# Mutating a minibinder against calmodulin

The target is calmodulin from Sporadotrichida.

Target sequence: MANQLSEEQQAELKEAFSLFDRDGDGTITIKELQVVMRSIGQNPNEEEIREMIREVDSVNTEEVDYNGFMELMAKKMKEGEMNEELVEAFKTFDKNNKGYYNVEELKEVMLQYGEKLNDDEVKLMFDETDIDHDGRITFEDFVLMMMAK

Starting binder sequence: MDEEIKEVFKIFRQYAELIRKAGGNREEKKRILEAFKEKMHSLFKDYSIIARVIYIYLLRYLEYLVRKRQ

Here is the predicted structure of the unmutated complex.
């Protein structure tokens, strides 16, 4: 299950996990996972989170370890259970429905909202977010980005 | 919507200037960055997904400013 993600996607999820695993005990709690889900536009209650955890760890339903987290996120992305608001937000950047956007499209969105950033600023922002450095932010990359703290 | 995002950019520019003024004081830069995050998180329950995406990009830029040696 977790091996359906690219190595770069796995690295980004690992960094996200580490930020929520503040005690360094190798797990994150229901509350922390709830924050992750809200960051990608979902609002599950605690019982819904427990059911998600139960699908990947039948022994402990109050916390998820790294492998369980990776499995959950891979399953969520594969099953298309993404929030429609997130899909619509992505379309603001990917105006031609290509399945990805580039640095020029990011610049256009920033300008659309009244902020004229110079090319160097926009490129820095994009490069820090471009997981695999191919000049493209796919919908999957967009979802992973939304797991920001 | 436009007012949300203008506020995000306004706050970003204020904190970017504070980080630049901290120069080589890495601890001060980190403190300013954390204050920016706290400020934005206090606003997010009313903000659109687009505003949050923009915030994430601006945060990446501020993180770069904290790491950058000046």
């Amino acid at each position: 299950m977790a091996n359906q993600l690219s190595e770069e996607q796995q690295a980004e999820l690992k960094e996200a996990f580490s930020l929520f695993d503040r005690d360094g005990d190798g797990t994150i709690t229901i509350k922390e996972l709830q924050v992750v889900m809200r960051s990608i536009g979902q609002n599950p209650n605690e019982e819904e989170i427990r059911e998600m955890i139960r699908e990947v760890d039948s022994v402990n339903t109050e916390e998820v370890d790294y492998n369980g987290f990776m499995e959950l996120m891979a399953k969520k992305m594969k099953e298309g259970e993404m929030n429609e608001e997130l899909v619509e937000a992505f379309k603001t950047f990917d105006k031609n429905n290509k399945g990805y956007y580039n640095v020029e499209e990011l610049k256009e969105v920033m300008l659309q909202y009244g902020e004229k950033l110079n090319d160097d600023e926009v490129k820095l922002m994009f490069d820090e977010t471009d997981i695999d450095h191919d000049g493209r932010i796919t919908f999957e990359d967009f979802v992973l980005m939304m797991m920001a703290k | 919507m436009d007012e949300e995002i203008k506020e995000v950019f306004k706050i970003f520019r204020q904190y970017a200037e504070l980080i630049r003024k901290a120069g080589g004081n890495r601890e001060e830069k980190k403190r300013i960055l954390e204050a920016f995050k706290e400020k934005m998180h206090s606003l997010f329950k009313d903000y659109s997904i687009i505003a949050r995406v923009i915030y994430i990009y601006l945060l990446r830029y501020l993180e770069y400013l904290v790491r950058k040696r000046q």

All structures and binding outcomes here are computed predictions, not measurements.

## R13D

Next to the starting design, which is our initial template, the R13D mutant is predicted to bind better. R13, on binder helix 1, forms a salt bridge with target E115, whereas D13 only grazes target K116. Meanwhile, binder F9 leaves E115 and settles against target Y113, G114 and L117, keeping its contact with M110. On helix 3, binder I50 loses target Y113 and binder Y57 loses target M110.

My reading is that the better-seated phenylalanine outweighs these losses, since an exposed salt bridge often contributes little in water. R13D goes into the template.

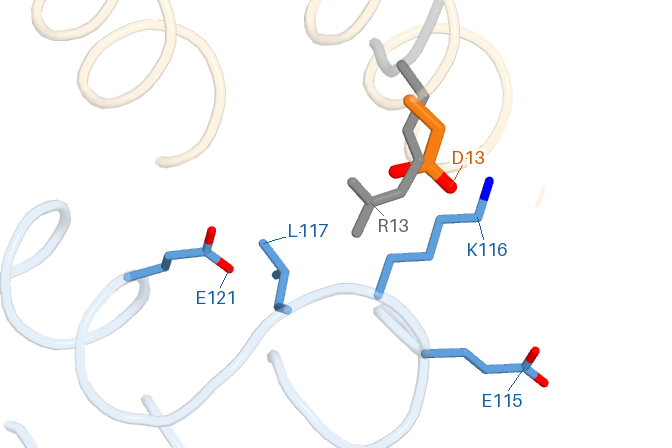
R13D near target E115, K116, L117 and E121, with the old side chain in gray, the new one in orange and target residues in blue. Here and below, any dashes link polar atoms that lie close in one sampled model; the text goes by what most predictions agree on, which may be fewer bonds.

## Y64R

Under Y64R, predicted affinity drops. Y64, on binder helix 3, rests against target L124. Arginine keeps that contact and pairs with target E128, while binder R60 gains a hydrogen bond to target T129. However, binder R67 loses its own salt bridge to E128, and binder L58 comes off target M125. The new ion pair seems merely to replace an existing one, at some cost in packing. Y64 stays.

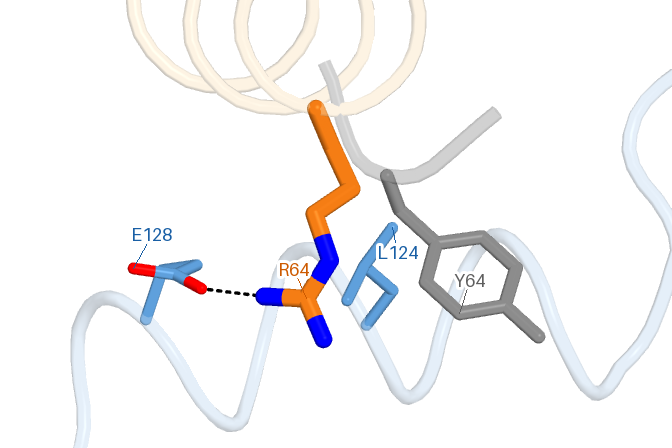
Y64R with target L124 and E128.

## I56V

I56V comes out as affinity-neutral in the prediction. I56, on helix 3, touches target M145, M146 and K149. Valine, one carbon smaller, keeps the methionines and gives up only the terminal lysine, which apparently matters little. The template keeps I56.

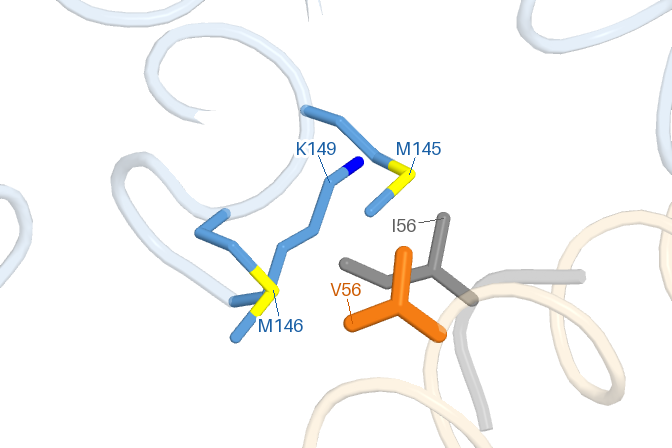
I56V with target M145, M146 and K149.

## I54V

I54V has essentially no effect on predicted binding. Either branched side chain at this helix 3 position reaches target M110, so the extra carbon looks dispensable. Binder H41 picks up a hydrogen bond to the backbone of target K149, without any net benefit. The template is unchanged.

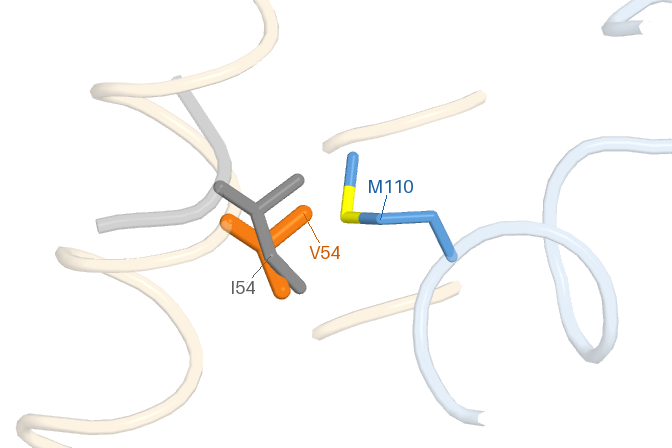
I54V with target M110.

## F12W

F12W leaves the binder's modelled hold on the target about as it was. On helix 1, phenylalanine and tryptophan both lie against target L117. There is apparently room for the larger ring, but it finds no new partner. F12 stays.

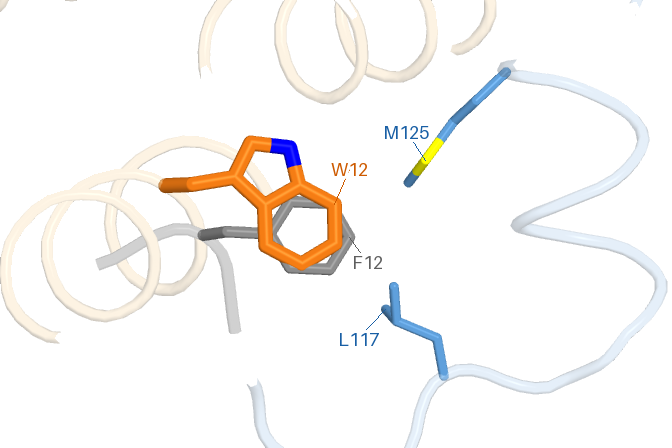
F12W with target L117 and M125.

## F9Y

With F9Y, binding is predicted to be comparable to the template's. Tyrosine preserves the contacts of F9 with target M110, Y113, G114 and L117, and adds a hydrogen bond to the M110 backbone. Binder Y57 also regains target M110. The shared ring probably does the work, with the new bond roughly repaying the cost of pulling a hydroxyl out of water. F9 is retained.

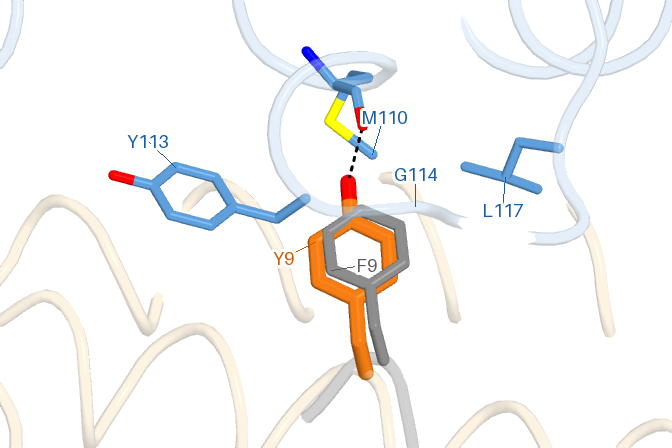
F9Y with target M110, Y113, G114 and L117.

## M1P

Next to the template, M1P is predicted to bind better. Neither methionine nor proline at the binder's N-terminus makes a lasting contact with the target, so the interface does not explain the gain. Proline often suits the start of a helix, but that is only a guess here. M1P joins R13D in the template.

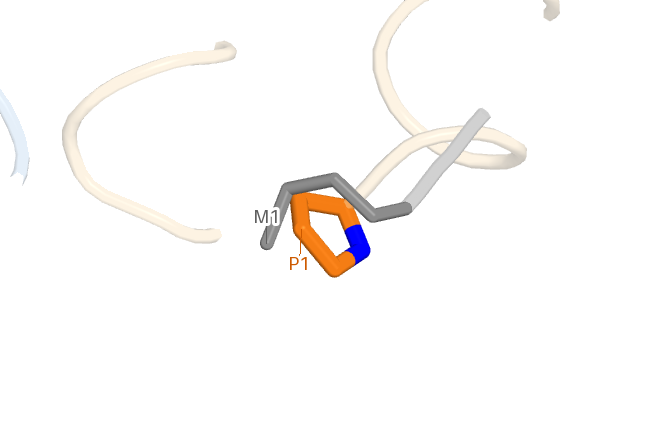
M1P, with no target residue near enough to be drawn.

## F9G

Under F9G, computed affinity falls sharply. The ring's contacts with target M110, Y113, G114 and L117 vanish, and glycine only skims E115. Binder D2 loses its hydrogen bond and packing with target Y113, binder L58 loses target M125, and binder D13 ends up near the like-charged target E115.

New contacts from binder Y57 to target F93 and binder L59 to target K149 do not compensate. This suggests that F9 anchors helix 1, although glycine may also destabilize the helix itself. The mutant is dropped.

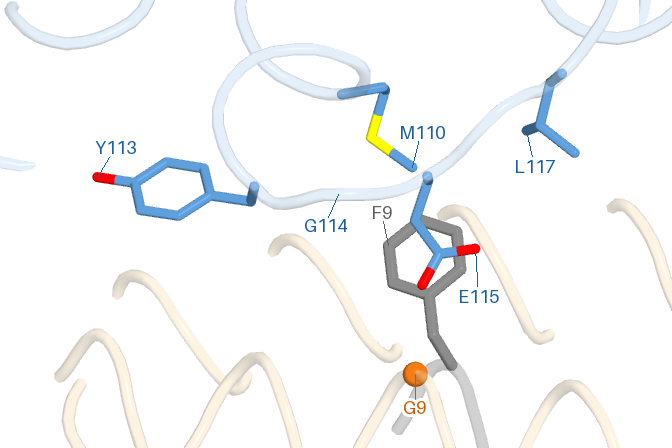
F9G with target M110, Y113, G114, E115 and L117.

## I49K, R52K and Y57F

The combination of I49K, R52K and Y57F is predicted to be strongly affinity-reducing. All three sit on helix 3. I49 touches target E85, L86, A89 and M146, while lysine keeps only E85. K52 lacks the contact R52 makes with target M146. F57 cannot form the tyrosine's hydrogen bond to target Y101, and it leaves M125 while packing against F93 and Y101. Binder V53 also loses target M145.

A charge on the largely nonpolar patch under position 49 is a plausible culprit, but the three effects cannot be separated. None is kept.

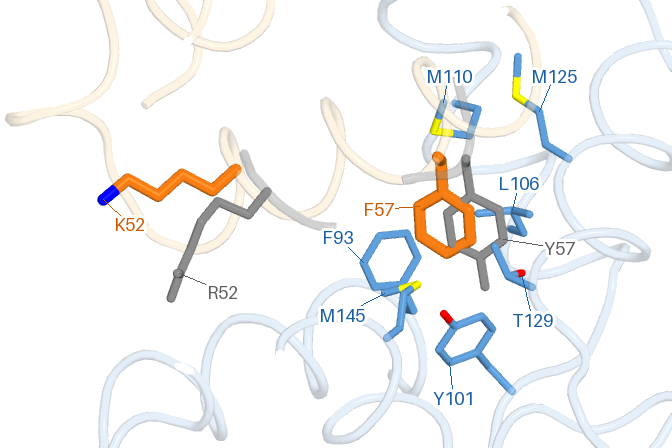
Y57F and R52K, with target F93, Y101, L106, M110, M125, T129 and M145.

## I49M

I49M makes no real difference to predicted binding. Methionine holds on to target E85, L86 and A89 but not M146, and binder V53 again loses target M145. Those two losses appear tolerable, and the site seems to accept nonpolar side chains of different shapes. I49 stays.

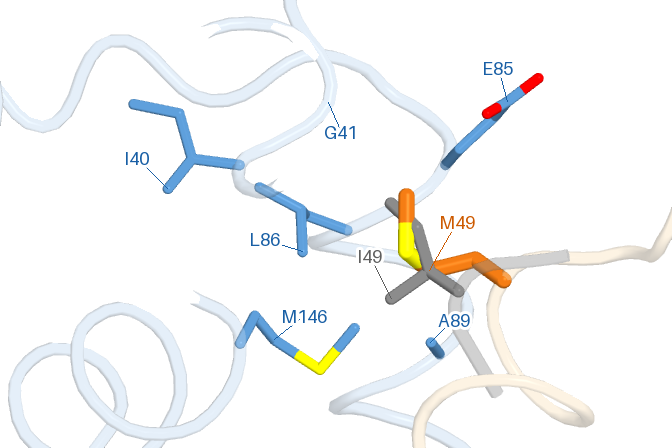
I49M with target I40, G41, E85, L86, A89 and M146.

## K6N

K6N leaves the predicted grip much the same. Lysine and asparagine at this helix 1 position both just brush target Y113, so there is probably little to gain or lose from the swap. The template keeps K6.

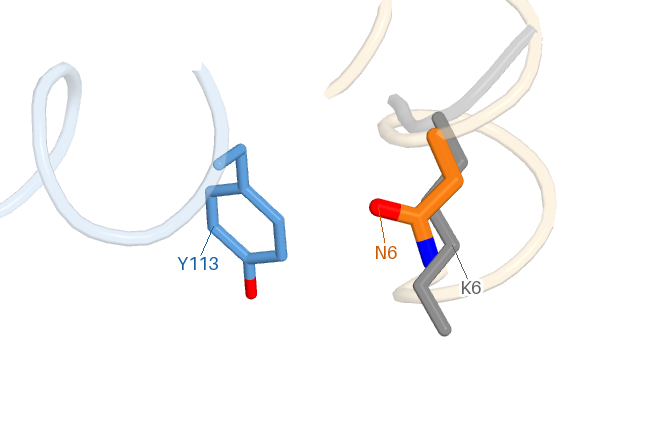
K6N with target Y113.

## I56K, Y64W and R67N

If I56K, Y64W and R67N are made together on helix 3, binding is expected to be poorer. K56 still lies along target M145 and M146 and adds a hydrogen bond to the A148 backbone. W64 keeps the contact with target L124. The short, neutral N67 cannot replace the salt bridge to target E128. Elsewhere, binder R60 bonds to target T129 and binder V53 loses target M145.

As with Y64R, a decline accompanies the loss of the R67 bridge, though neither mutant isolates it. All three mutations are discarded.

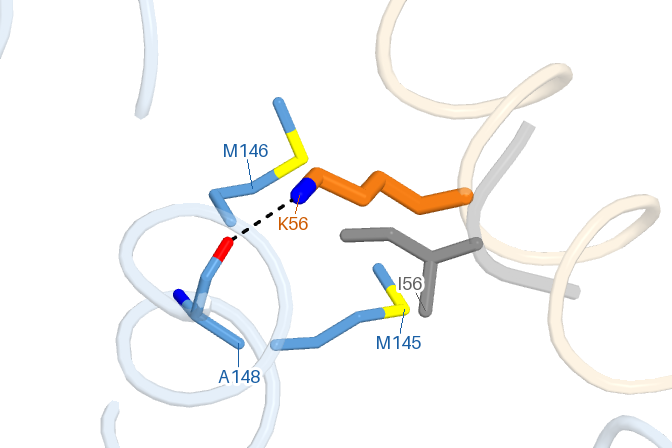
I56K with target M145, M146 and A148.

## A16R, F44T and Y57I

Next to the template, the mutant carrying A16R, F44T and Y57I is predicted to bind better. On helix 1, A16 has no stable partner, whereas arginine reaches target K116, hydrogen-bonds to its backbone and forms a salt bridge with E121. Position 44, on helix 2, stays off the target before and after.

On helix 3, I57 gives up the tyrosine's hydrogen bond to target Y101 and its contacts with L106 and T129. It keeps M125 and M145 and adds F93 and M110, an entirely nonpolar setting that should suit isoleucine.

Other contacts shift too: binder D13 settles against target K116, binder R52 pairs with target E85, and binder R60 trades target E128 for a hydrogen bond to the M145 backbone. Binder V53 loses target M145. Both R16 and I57 look useful, but neither can be credited alone. All three mutations enter the template.

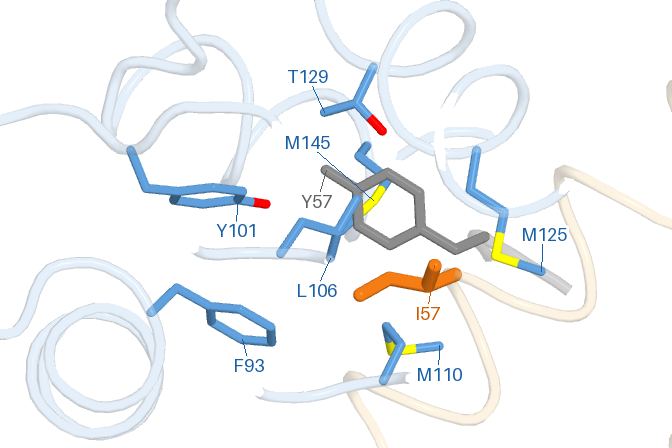
Y57I with target F93, Y101, L106, M110, M125, T129 and M145.

## I5V, V53A and Y64R

Under I5V, V53A and Y64R together, predicted affinity drops steeply. V5, on helix 1, still touches target Y113. On helix 3, A53 keeps target F142 and M146 but no longer reaches F93, while R64 keeps target L124 and E128 and forms a salt bridge with the latter. The recently gained contacts of binder D13, R52 and R60 disappear.

Y64R was already unfavorable in an earlier template, and shrinking V53 may add a gap in the hydrophobic core of the interface. The share of each is unknown, and the template stands.

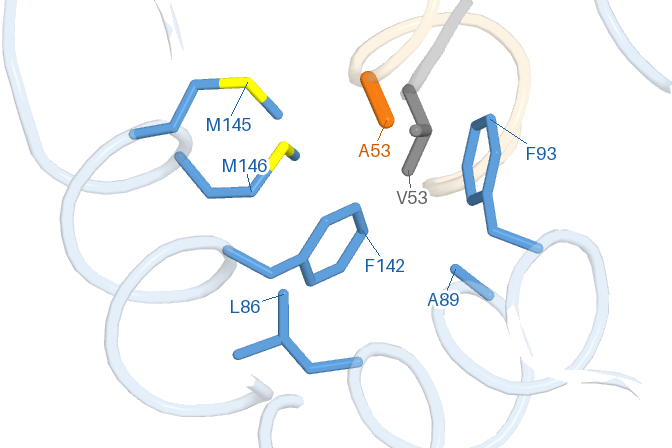
V53A with target L86, A89, F93, F142, M145 and M146.

## F9R

F9R is classed as strongly affinity-reducing in the prediction. Arginine keeps target L117 and hydrogen-bonds to the E115 backbone, but abandons M110, Y113 and G114. Binder D2 loses target Y113, and binder F12 loses target L117. A flexible, charged side chain seems a poor substitute for a ring that holds these neighbors in place. F9 stays.

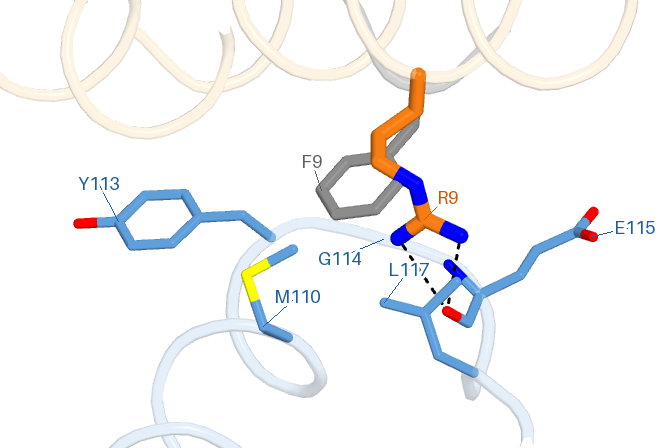
F9R with target M110, Y113, G114, E115 and L117.

## F9L, R20K and I50L

F9L, R20K and I50L together greatly weaken predicted binding. K20, on helix 1, preserves the salt bridge to target E121, and L50, on helix 3, preserves packing against target T92 and F93. L9 keeps target Y113 but swaps M110, G114 and L117 for E115.

Binder D2 loses its hydrogen bond to target Y113, F12 loses target L117, and D13 moves from target K116 toward the like-charged E115. A salt bridge from binder R16 to target E115 and a contact from binder I54 to target Y113 do not rescue it. The resemblance to F9G and F9R makes F9L the main suspect, though it is not tested alone. None is kept.

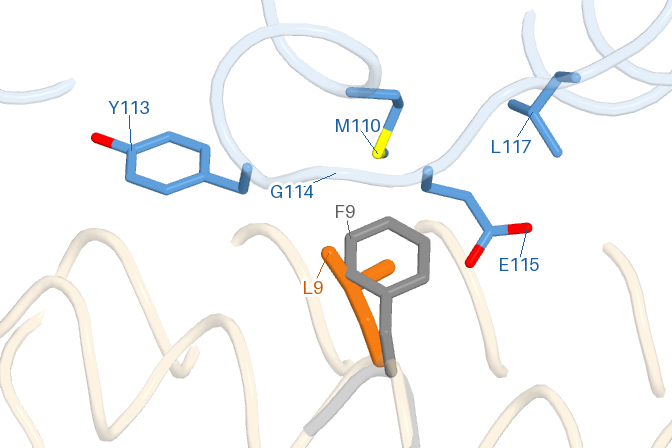
F9L with target M110, Y113, G114, E115 and L117.

## I11V

I11V leaves the computed hold on the target about where it was. Neither residue at this helix 1 position makes a persistent target contact, which fits the neutral result. I11 remains.

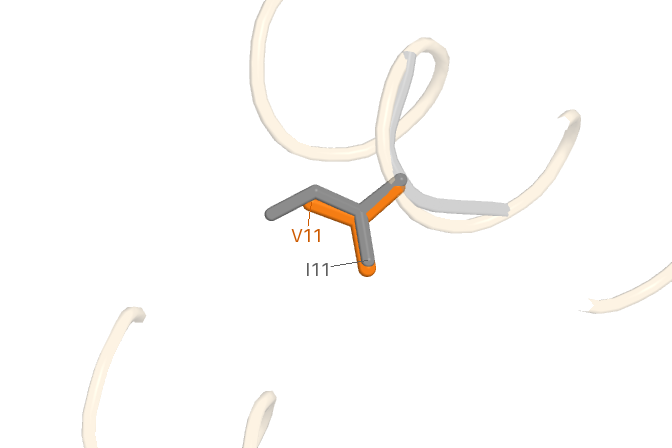
I11V, with no target residue close enough to show.

## F9H

If F9H is made, binding is predicted to be much poorer. Histidine hydrogen-bonds to target E115 and the Y113 backbone, but loses the phenylalanine's packing against M110, Y113, G114 and L117. Again binder D2 comes off target Y113 and binder F12 off target L117. Binder I50 and I54 gain target Y113, and binder L58 gains target E115, without making up the loss. Aromaticity alone seems insufficient when the ring is small and polar. The template keeps F9.

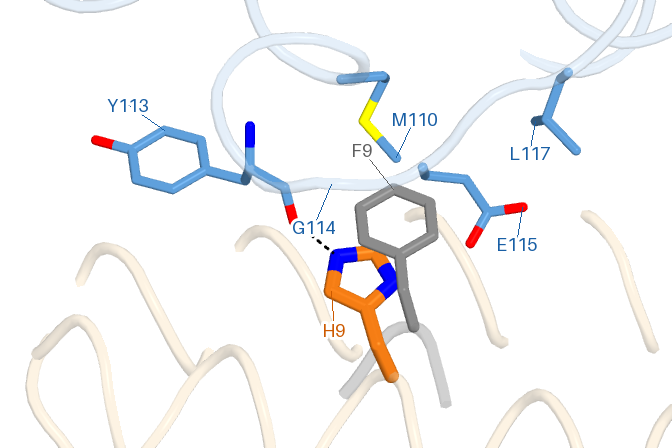
F9H with target M110, Y113, G114, E115 and L117.

## What this target wants from a binder

The best design carries M1P, R13D, A16R, F44T and Y57I. It is predicted to bind far better than the starting design, and its interface is modelled with confidence.

Final sequence: PDEEIKEVFKIFDQYRELIRKAGGNREEKKRILEAFKEKMHSLTKDYSIIARVIYIILLRYLEYLVRKRQ

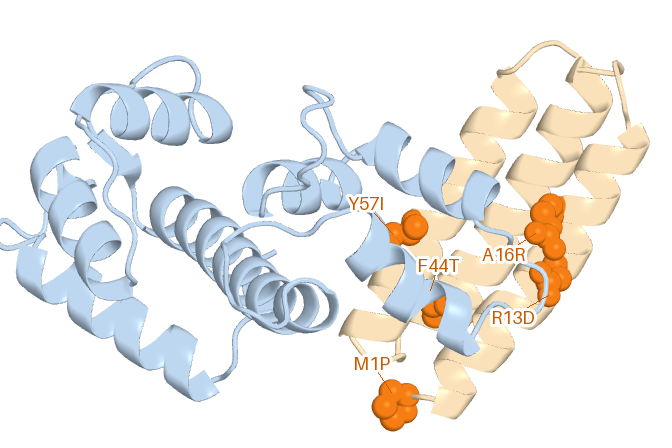
The final complex, with the target in pale blue, the binder in pale orange and side chains that differ from the start as orange spheres.

On helix 1, the predictions favor phenylalanine or tyrosine at binder position 9, seated against target M110, Y113, G114 and L117. Binder D2 and I5 support it at target Y113, and F12 at target L117. Aspartate is preferred to arginine at 13, and the best design pairs binder R16 and R20 with target E121.

On helix 3, they favor a nonpolar face of I49, I50, V53, I54, I56, I57 and L58 against the target's methionine-rich surface, including F93, M110, M125, F142, M145 and M146. Methionine at 49 and valine at 54 or 56 are tolerated. Farther along, binder Y61 and Y64 cover target L124. Arginines line the edges, with binder R52 at target E85, R60 at the target's C-terminal backbone and R67 at target E128.

The predictions argue against glycine, arginine or histidine at binder position 9, and against arginine at 64. Leucine at 9, lysine at 49, alanine at 53 and asparagine at 67 are also suspect, though they appear only in combined mutants. Above all, avoid trading well-seated hydrophobic packing for an extra hydrogen bond or salt bridge.